The binder covers a mostly helical surface of a DUF1492 domain-containing protein from Eubacteriales, where nonpolar side chains lie among charged and polar ones beside a loop. Every structure and every effect on binding described here is computed rather than measured.

Target sequence: MEYNDKVHWLRRYLDAQRRERVLAEEVERLRAEAERVTPLLSGMPGSGPNADKLPAAVGRIIDAQQQLEAQINCCHAIRREVVAAINTVTDDRQHEILHRRYILGQRWERIAVDMDLVLRWIYRIHRRAVCDLAI

Starting minibinder, 71 residues: SEEEYRREMKYLNSLASEAIRKFRALGDSPPVKQMISSVEQFAGFKSLESIKFAIEVMKIILKVVDALAAQ

Here is the predicted structure of the unmutated complex.
């Protein structure tokens, strides 16, 4: 696997987490929509065009929640794969950089400060770590 | 925890039972039947976070059915 392919492969966990957060936001948006429909049902004469709105809103919530649960399970599986690859690295600095970047999602500047290394050294150690990964 | 999971699931099931009873008292129209089906689907969620979320949704459903019954 080429260097950029390895970086893409390592980013799979954070990318999956982002998709999970988007789904969680959609579920919350759909819940809020359902609460908004509640006042429209009371005080309305008859049950005409509004009769289907609550069942439809609840159905969308159920569908979105099922998608979110599937994504959570997917994130757990991907995390295990990425962590296992990172744990093959025996050099302590390489291991810490990979974990901070691809599991904790830290920005390069944060990693440099926390490890007390200049940013150029972080990039160099990272490149070596990724090139040497057997993935 | 396992104890929290069991407690929240028991609570969700009690809310669902109450909602189904109240919707049945309103009749058997297609929207009522659809709501009962949706309430029954909440038992399929497996994670504690999903159960807690289902409890929040069930409370909204109970508010609506109570408002409909008061009309």
């Amino acid at each position: 696997m080429e260097y950029n392919d390895k970086v893409h492969w390592l980013r799979r966990y954070l990318d999956a987490q982002r998709r999970e957060r988007v789904l969680a936001e959609e579920v919350e948006r759909l819940r809020a929509e359902a609460e908004r429909v509640t006042p429209l049902l009371s005080g309305m004469p008859g049950s005409g065009p509004n009769a289907d709105k609550l069942p439809a809103a609840v159905g969308r919530i159920i569908d979105a929640q099922q998608q979110l649960e599937a994504q959570i399970n997917c994130c757990h599986a991907i995390r295990r794969e990425v962590v296992a690859a990172i744990n093959t690295v025996t050099d302590d600095r390489q291991h810490e950089i990979l974990h901070r970047r691809y599991i904790l999602g830290q920005r390069w500047e944060r990693i440099a400060v926390d490890m007390d290394l200049v940013l150029r050294w972080i990039y160099r150690i990272h490149r070596r770590a990724v090139c040497d990964l057997a993935i | 925890s396992e104890e929290e999971y069991r407690r929240e699931m028991k609570y969700l099931n009690s809310l669902a039972s109450e909602a189904i009873r109240k919707f049945r008292a309103l009749g058997d129209s297609p929207p009522v039947k659809q709501m009962i089906s949706s309430v029954e689907q909440f038992a399929g969620f497996k994670s504690l976070e999903s159960i807690k979320f289902a409890i929040e949704v069930m409370k909204i459903i109970l508010k609506v059915v109570d408002a409909l019954a008061a009309q």

## Round 1

What does A43I/V64F do to the starting design?

Predicted binding is essentially unchanged. The edits enlarge nonpolar side chains in binder helices 2 and 3, but neither design can be placed reliably on the target, so there are no contacts to compare.

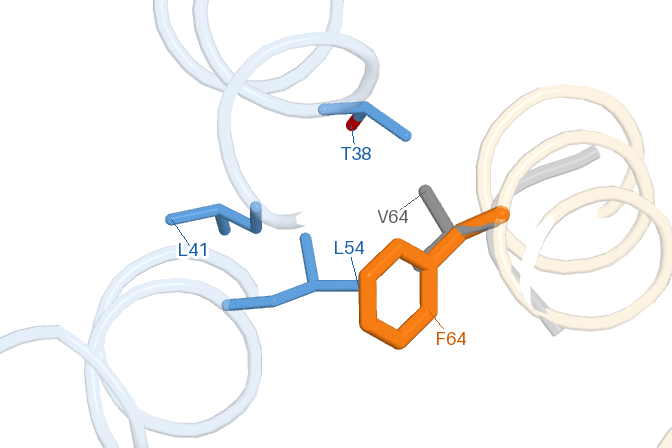
V64F near target T38, L41 and L54, with the old side chain gray, the new one orange and target residues blue. The close-ups each come from a single predicted structure, whose polar contacts are dashed; a bond that most other predictions lack is treated as absent in the text.

## Round 2

How does Q34T/S50A fare?

The pair is predicted to be neutral. It shortens a polar side chain in helix 2 and removes a hydroxyl from helix 3, and the binder's placement stays uncertain.

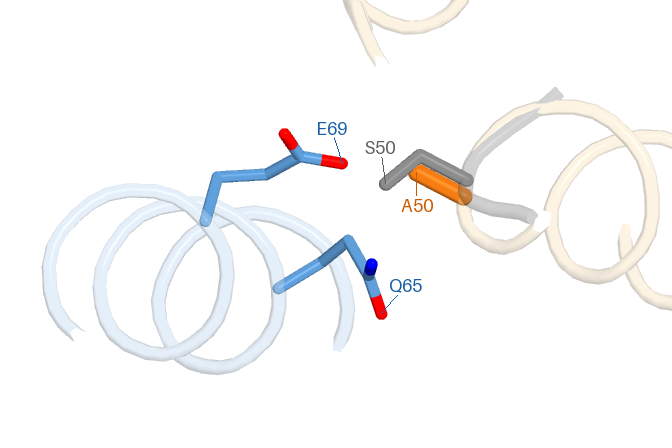
S50A beside target Q65 and E69.

## Round 3

What follows from Q41K/S50G?

Predicted binding is weaker. Lysine adds a positive charge to helix 2, and glycine may loosen helix 3, but without a dependable model of the complex neither edit can be blamed.

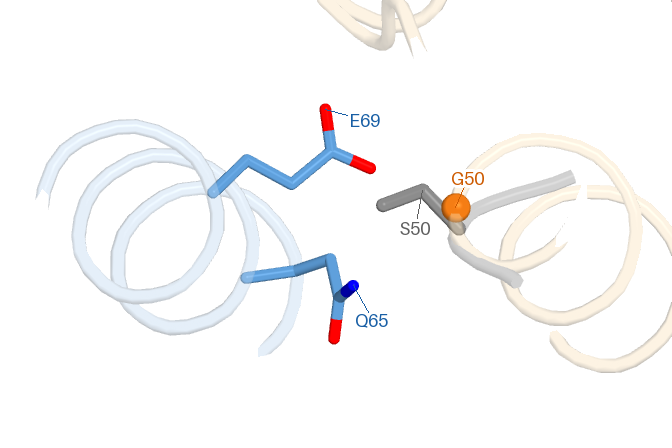
S50G with target Q65 and E69.

## Round 4

How does E56N/Q71F compare with the start?

It is predicted to be deleterious. Helix 3 loses a negative charge and the last residue becomes aromatic, with no trustworthy contacts to explain the result. The start remains the best design so far.

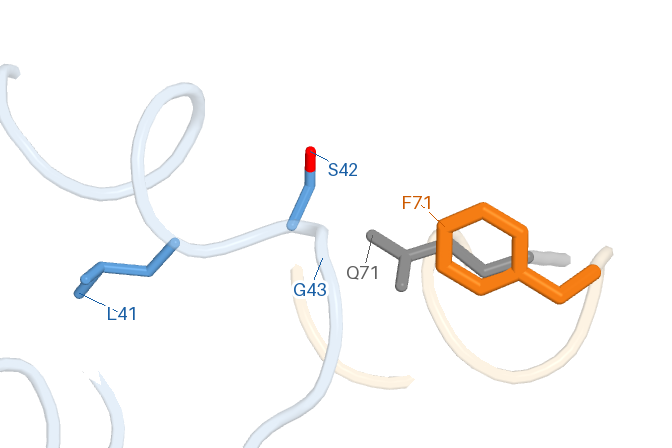
Q71F near target L41, S42 and G43.

## Round 5

What happens with V64Y, in helix 3?

Predicted binding is improved, and the edit is carried forward. The binder now takes a well-defined position, with its Y64 lying against target P39 and L54 and hydrogen-bonding to the backbone of target A51. Phenylalanine brings no gain in round 1, which suggests that the hydroxyl matters, although A43I clouds that comparison.

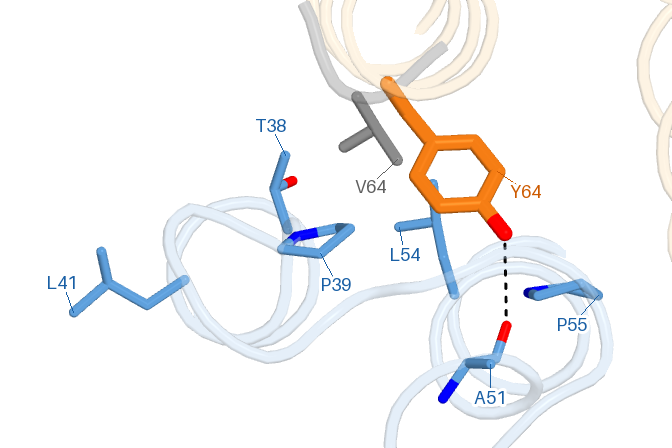
V64Y among target P39, A51, L54 and P55.

## Round 6

Does M35I/F53V alter the best design so far?

Predicted binding stays about the same, and neither edit is kept. In helix 2, M35 touches target P55 and V58, whereas isoleucine touches P45 and P55. In helix 3, valine retains F53's contacts with target V27 and Q65 but loses R31 and I61. Binder L26 and P31 newly meet the target loop, perhaps offsetting the losses.

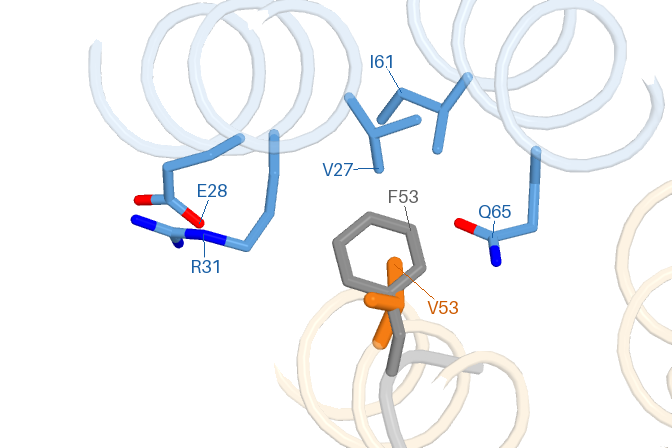
F53V facing target V27, R31, I61 and Q65.

## Round 7

What does Q71F do by itself?

It reduces predicted binding. The terminal glutamine only grazes target M44 and P45, while phenylalanine rests against G43 and M44. These contacts do not explain the decline, but they show that closer packing need not help.

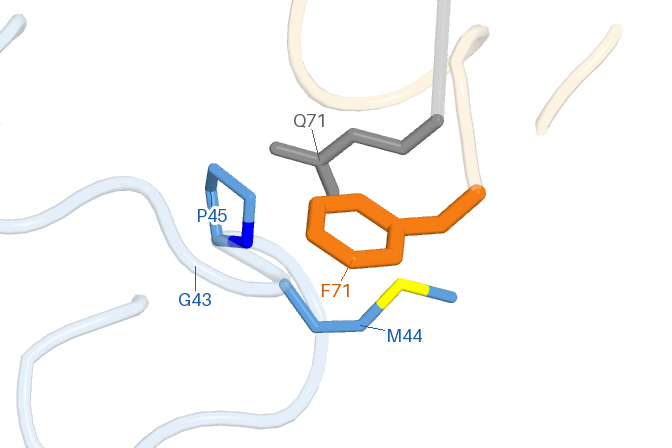
Q71F beside target G43, M44 and P45.

## Round 8

What is the effect of F45L/I60Y?

Predicted binding is far weaker. Beforehand, F45 in a binder loop contacts target Q65, and I60 in helix 3 contacts target E35; afterwards, the binder has no reliable placement. Losing one ring or crowding in another could be responsible, and the pair cannot separate the two.

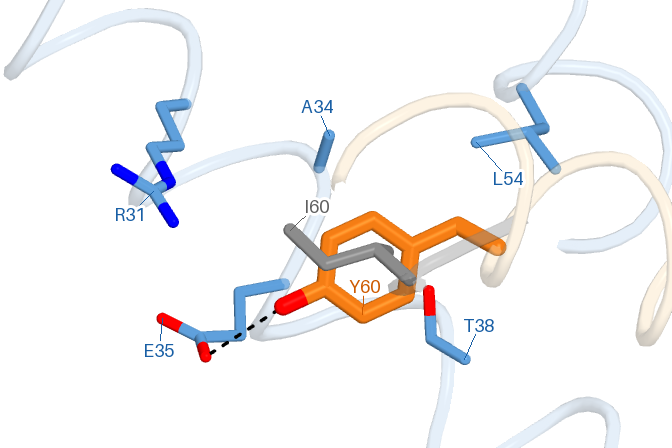
I60Y near target R31, E35, T38 and L54.

## Round 9

How does helix 2 respond to M35F?

The edit is predicted to be strongly deleterious. Binder M35 fits against target P55 and V58, and with phenylalanine the arrangement of the complex becomes uncertain. A rigid ring may be too bulky for a site that accepts methionine and, in round 6, isoleucine.

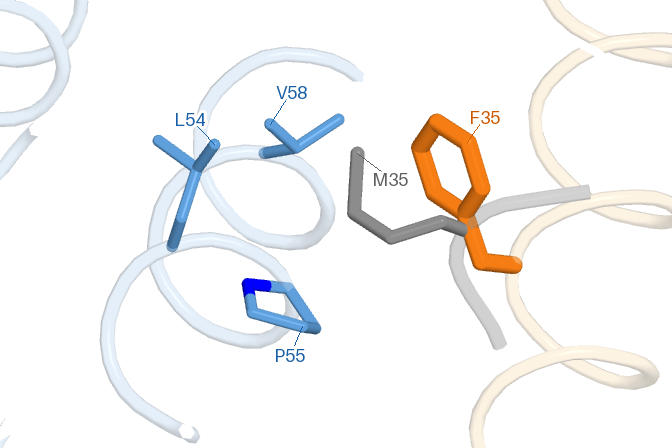
M35F laid onto the earlier design's pose, with target L54, P55 and V58.

## Round 10

What comes of I60R?

Predicted binding is greatly reduced. Binder I60 lies against target E35, so arginine might seem to offer a salt bridge, yet the variant cannot be positioned with confidence. The site probably suits a compact nonpolar side chain, which would also fit the result with tyrosine in round 8.

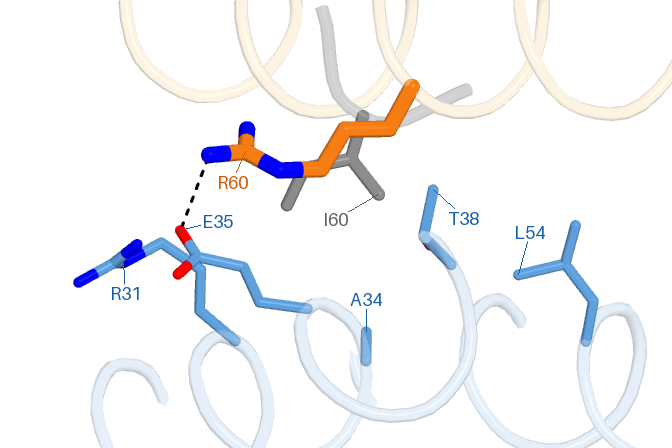
I60R with target R31, E35, T38 and L54.

## Round 11

What does S50V change?

Predicted binding is much stronger, and S50V joins V64Y in the best design so far. Serine hydrogen-bonds to target Q65 and E69; valine instead packs against both and against target L68. Binder F42 gains contact with target I61 and Q65, and binder S47 with target E69, while binder F53 leaves target R31, I61 and Q65.

The likely lesson is that glutamine and glutamate offer nonpolar stems as well as polar tips. Alanine and glycine may be too small to use them, though both appear only in paired edits made before V64Y.

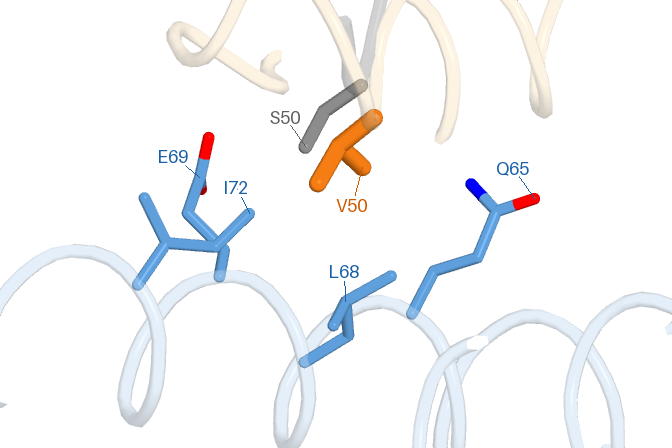
S50V among target Q65, L68, E69 and I72.

## Round 12

Does S47N, in a binder loop, make a difference?

It is predicted to be neutral, so serine stays. Asparagine keeps the backbone hydrogen bond and packing with target E69 but loses the side-chain hydrogen bond. It also reaches target I72 as binder E49 loses touch with that residue, so the changes may balance.

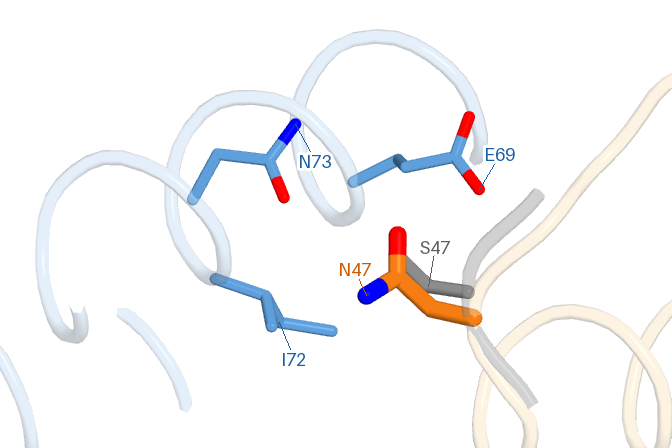
S47N beside target E69, I72 and N73.

## Round 13

How does Q41K fare alone?

Predicted binding is about unchanged, and the edit is dropped. Glutamine and lysine both lean on target I62, presumably through their similar stems. This hints that S50G causes the loss in round 3, although the surrounding design differs.

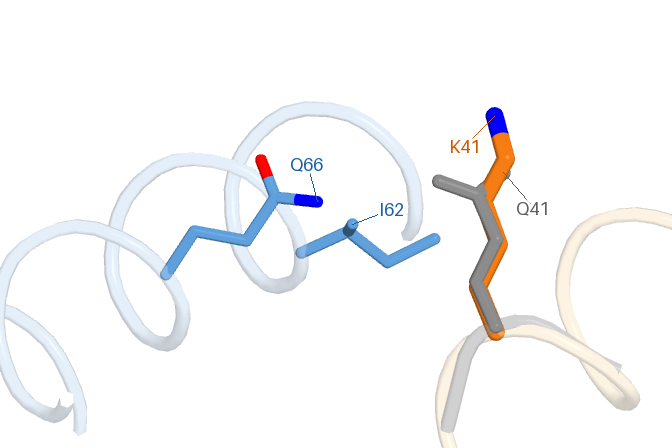
Q41K near target I62 and Q66.

## Round 14

What results from V50N?

Predicted binding is sharply reduced. Valine's packing with target Q65, L68 and E69 gives way to a hydrogen bond to Q65. Binder F42 and F45 lose contact with target Q65 and Q66 respectively, and the backbone of binder K46 no longer bonds to target E69. Binder F53 regains the contacts it has alongside S50. As with serine, a polar interaction here seems a poor substitute for nonpolar packing.

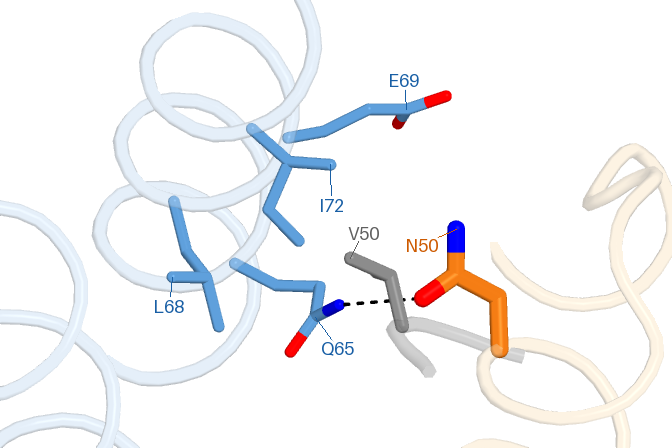
V50N facing target Q65, L68, E69 and I72.

## Round 15

What happens with S38W/Q71Y?

The pair makes predicted binding much weaker. In helix 2, S38 only brushes target V58 and I62, while binder Q71 has no consistent partner. With both made aromatic, the binder's position is unresolved. Tryptophan may overfill the space, but an aromatic residue at 71 is also unfavorable in round 7, so either could contribute.

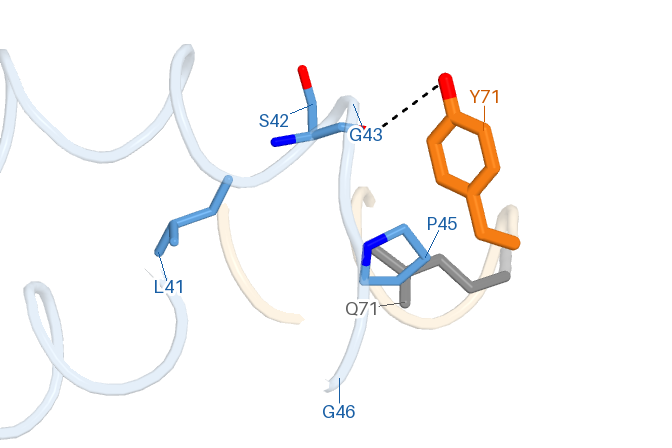
Q71Y near target L41, G43, P45 and G46.

## Round 16

How does F42L/E49L compare with the best design so far?

It is predicted to be beneficial, and both edits are kept. In helix 2, F42 contacts target V58, I61, I62 and Q65, whereas leucine touches only I62. In helix 3, L49 preserves packing with target I72 while removing a negative charge close to target E20. Binder Y64 also gains contact with target P55. Relief of repulsion is a plausible cause, but neither edit is tested alone.

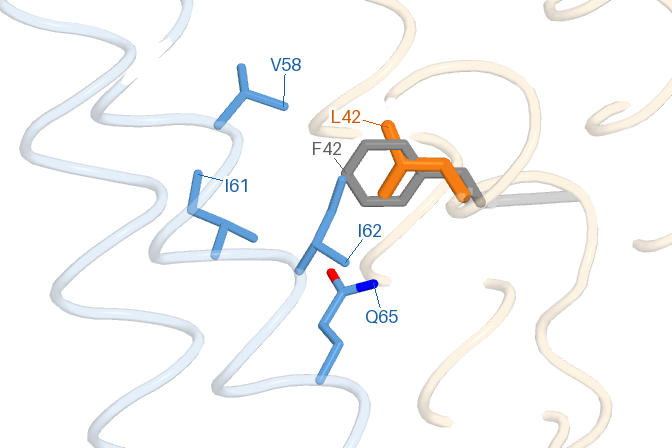
F42L with target V58, I61, I62 and Q65.

## What this target wants

The best design overall carries F42L/E49L/S50V/V64Y, and its predicted binding is far stronger than that of the start.

Final sequence: SEEEYRREMKYLNSLASEAIRKFRALGDSPPVKQMISSVEQLAGFKSLLVIKFAIEVMKIILKYVDALAAQ

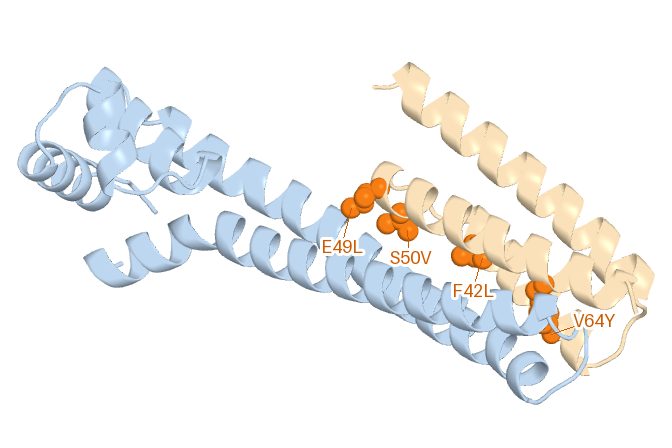
The whole final complex, with the target pale blue, the binder pale orange and side chains that differ from the start as orange spheres.

The predictions favor a largely nonpolar face on binder helix 3. The clearest preferences are valine at 50, against target Q65, L68 and E69, and tyrosine at 64, which packs with target L54 and P55 and bonds to the backbone of A51. Binder L49, F53, V57, I60 and I61 extend this face, with an uncharged residue at 49 probably suiting nearby target E20.

From helix 2, M35 meets target P55, while Q41 and L42 meet target I62. The following binder loop supplies packing through F45 and hydrogen bonds to target E69 through K46 and S47. Lysine at 41 and asparagine at 47 are tolerated.

The predictions disfavor polar side chains at binder position 50, arginine at 60 and phenylalanine at 35 or 71. Tyrosine at 60 and tryptophan at 38 also look risky, though that evidence comes only from paired edits.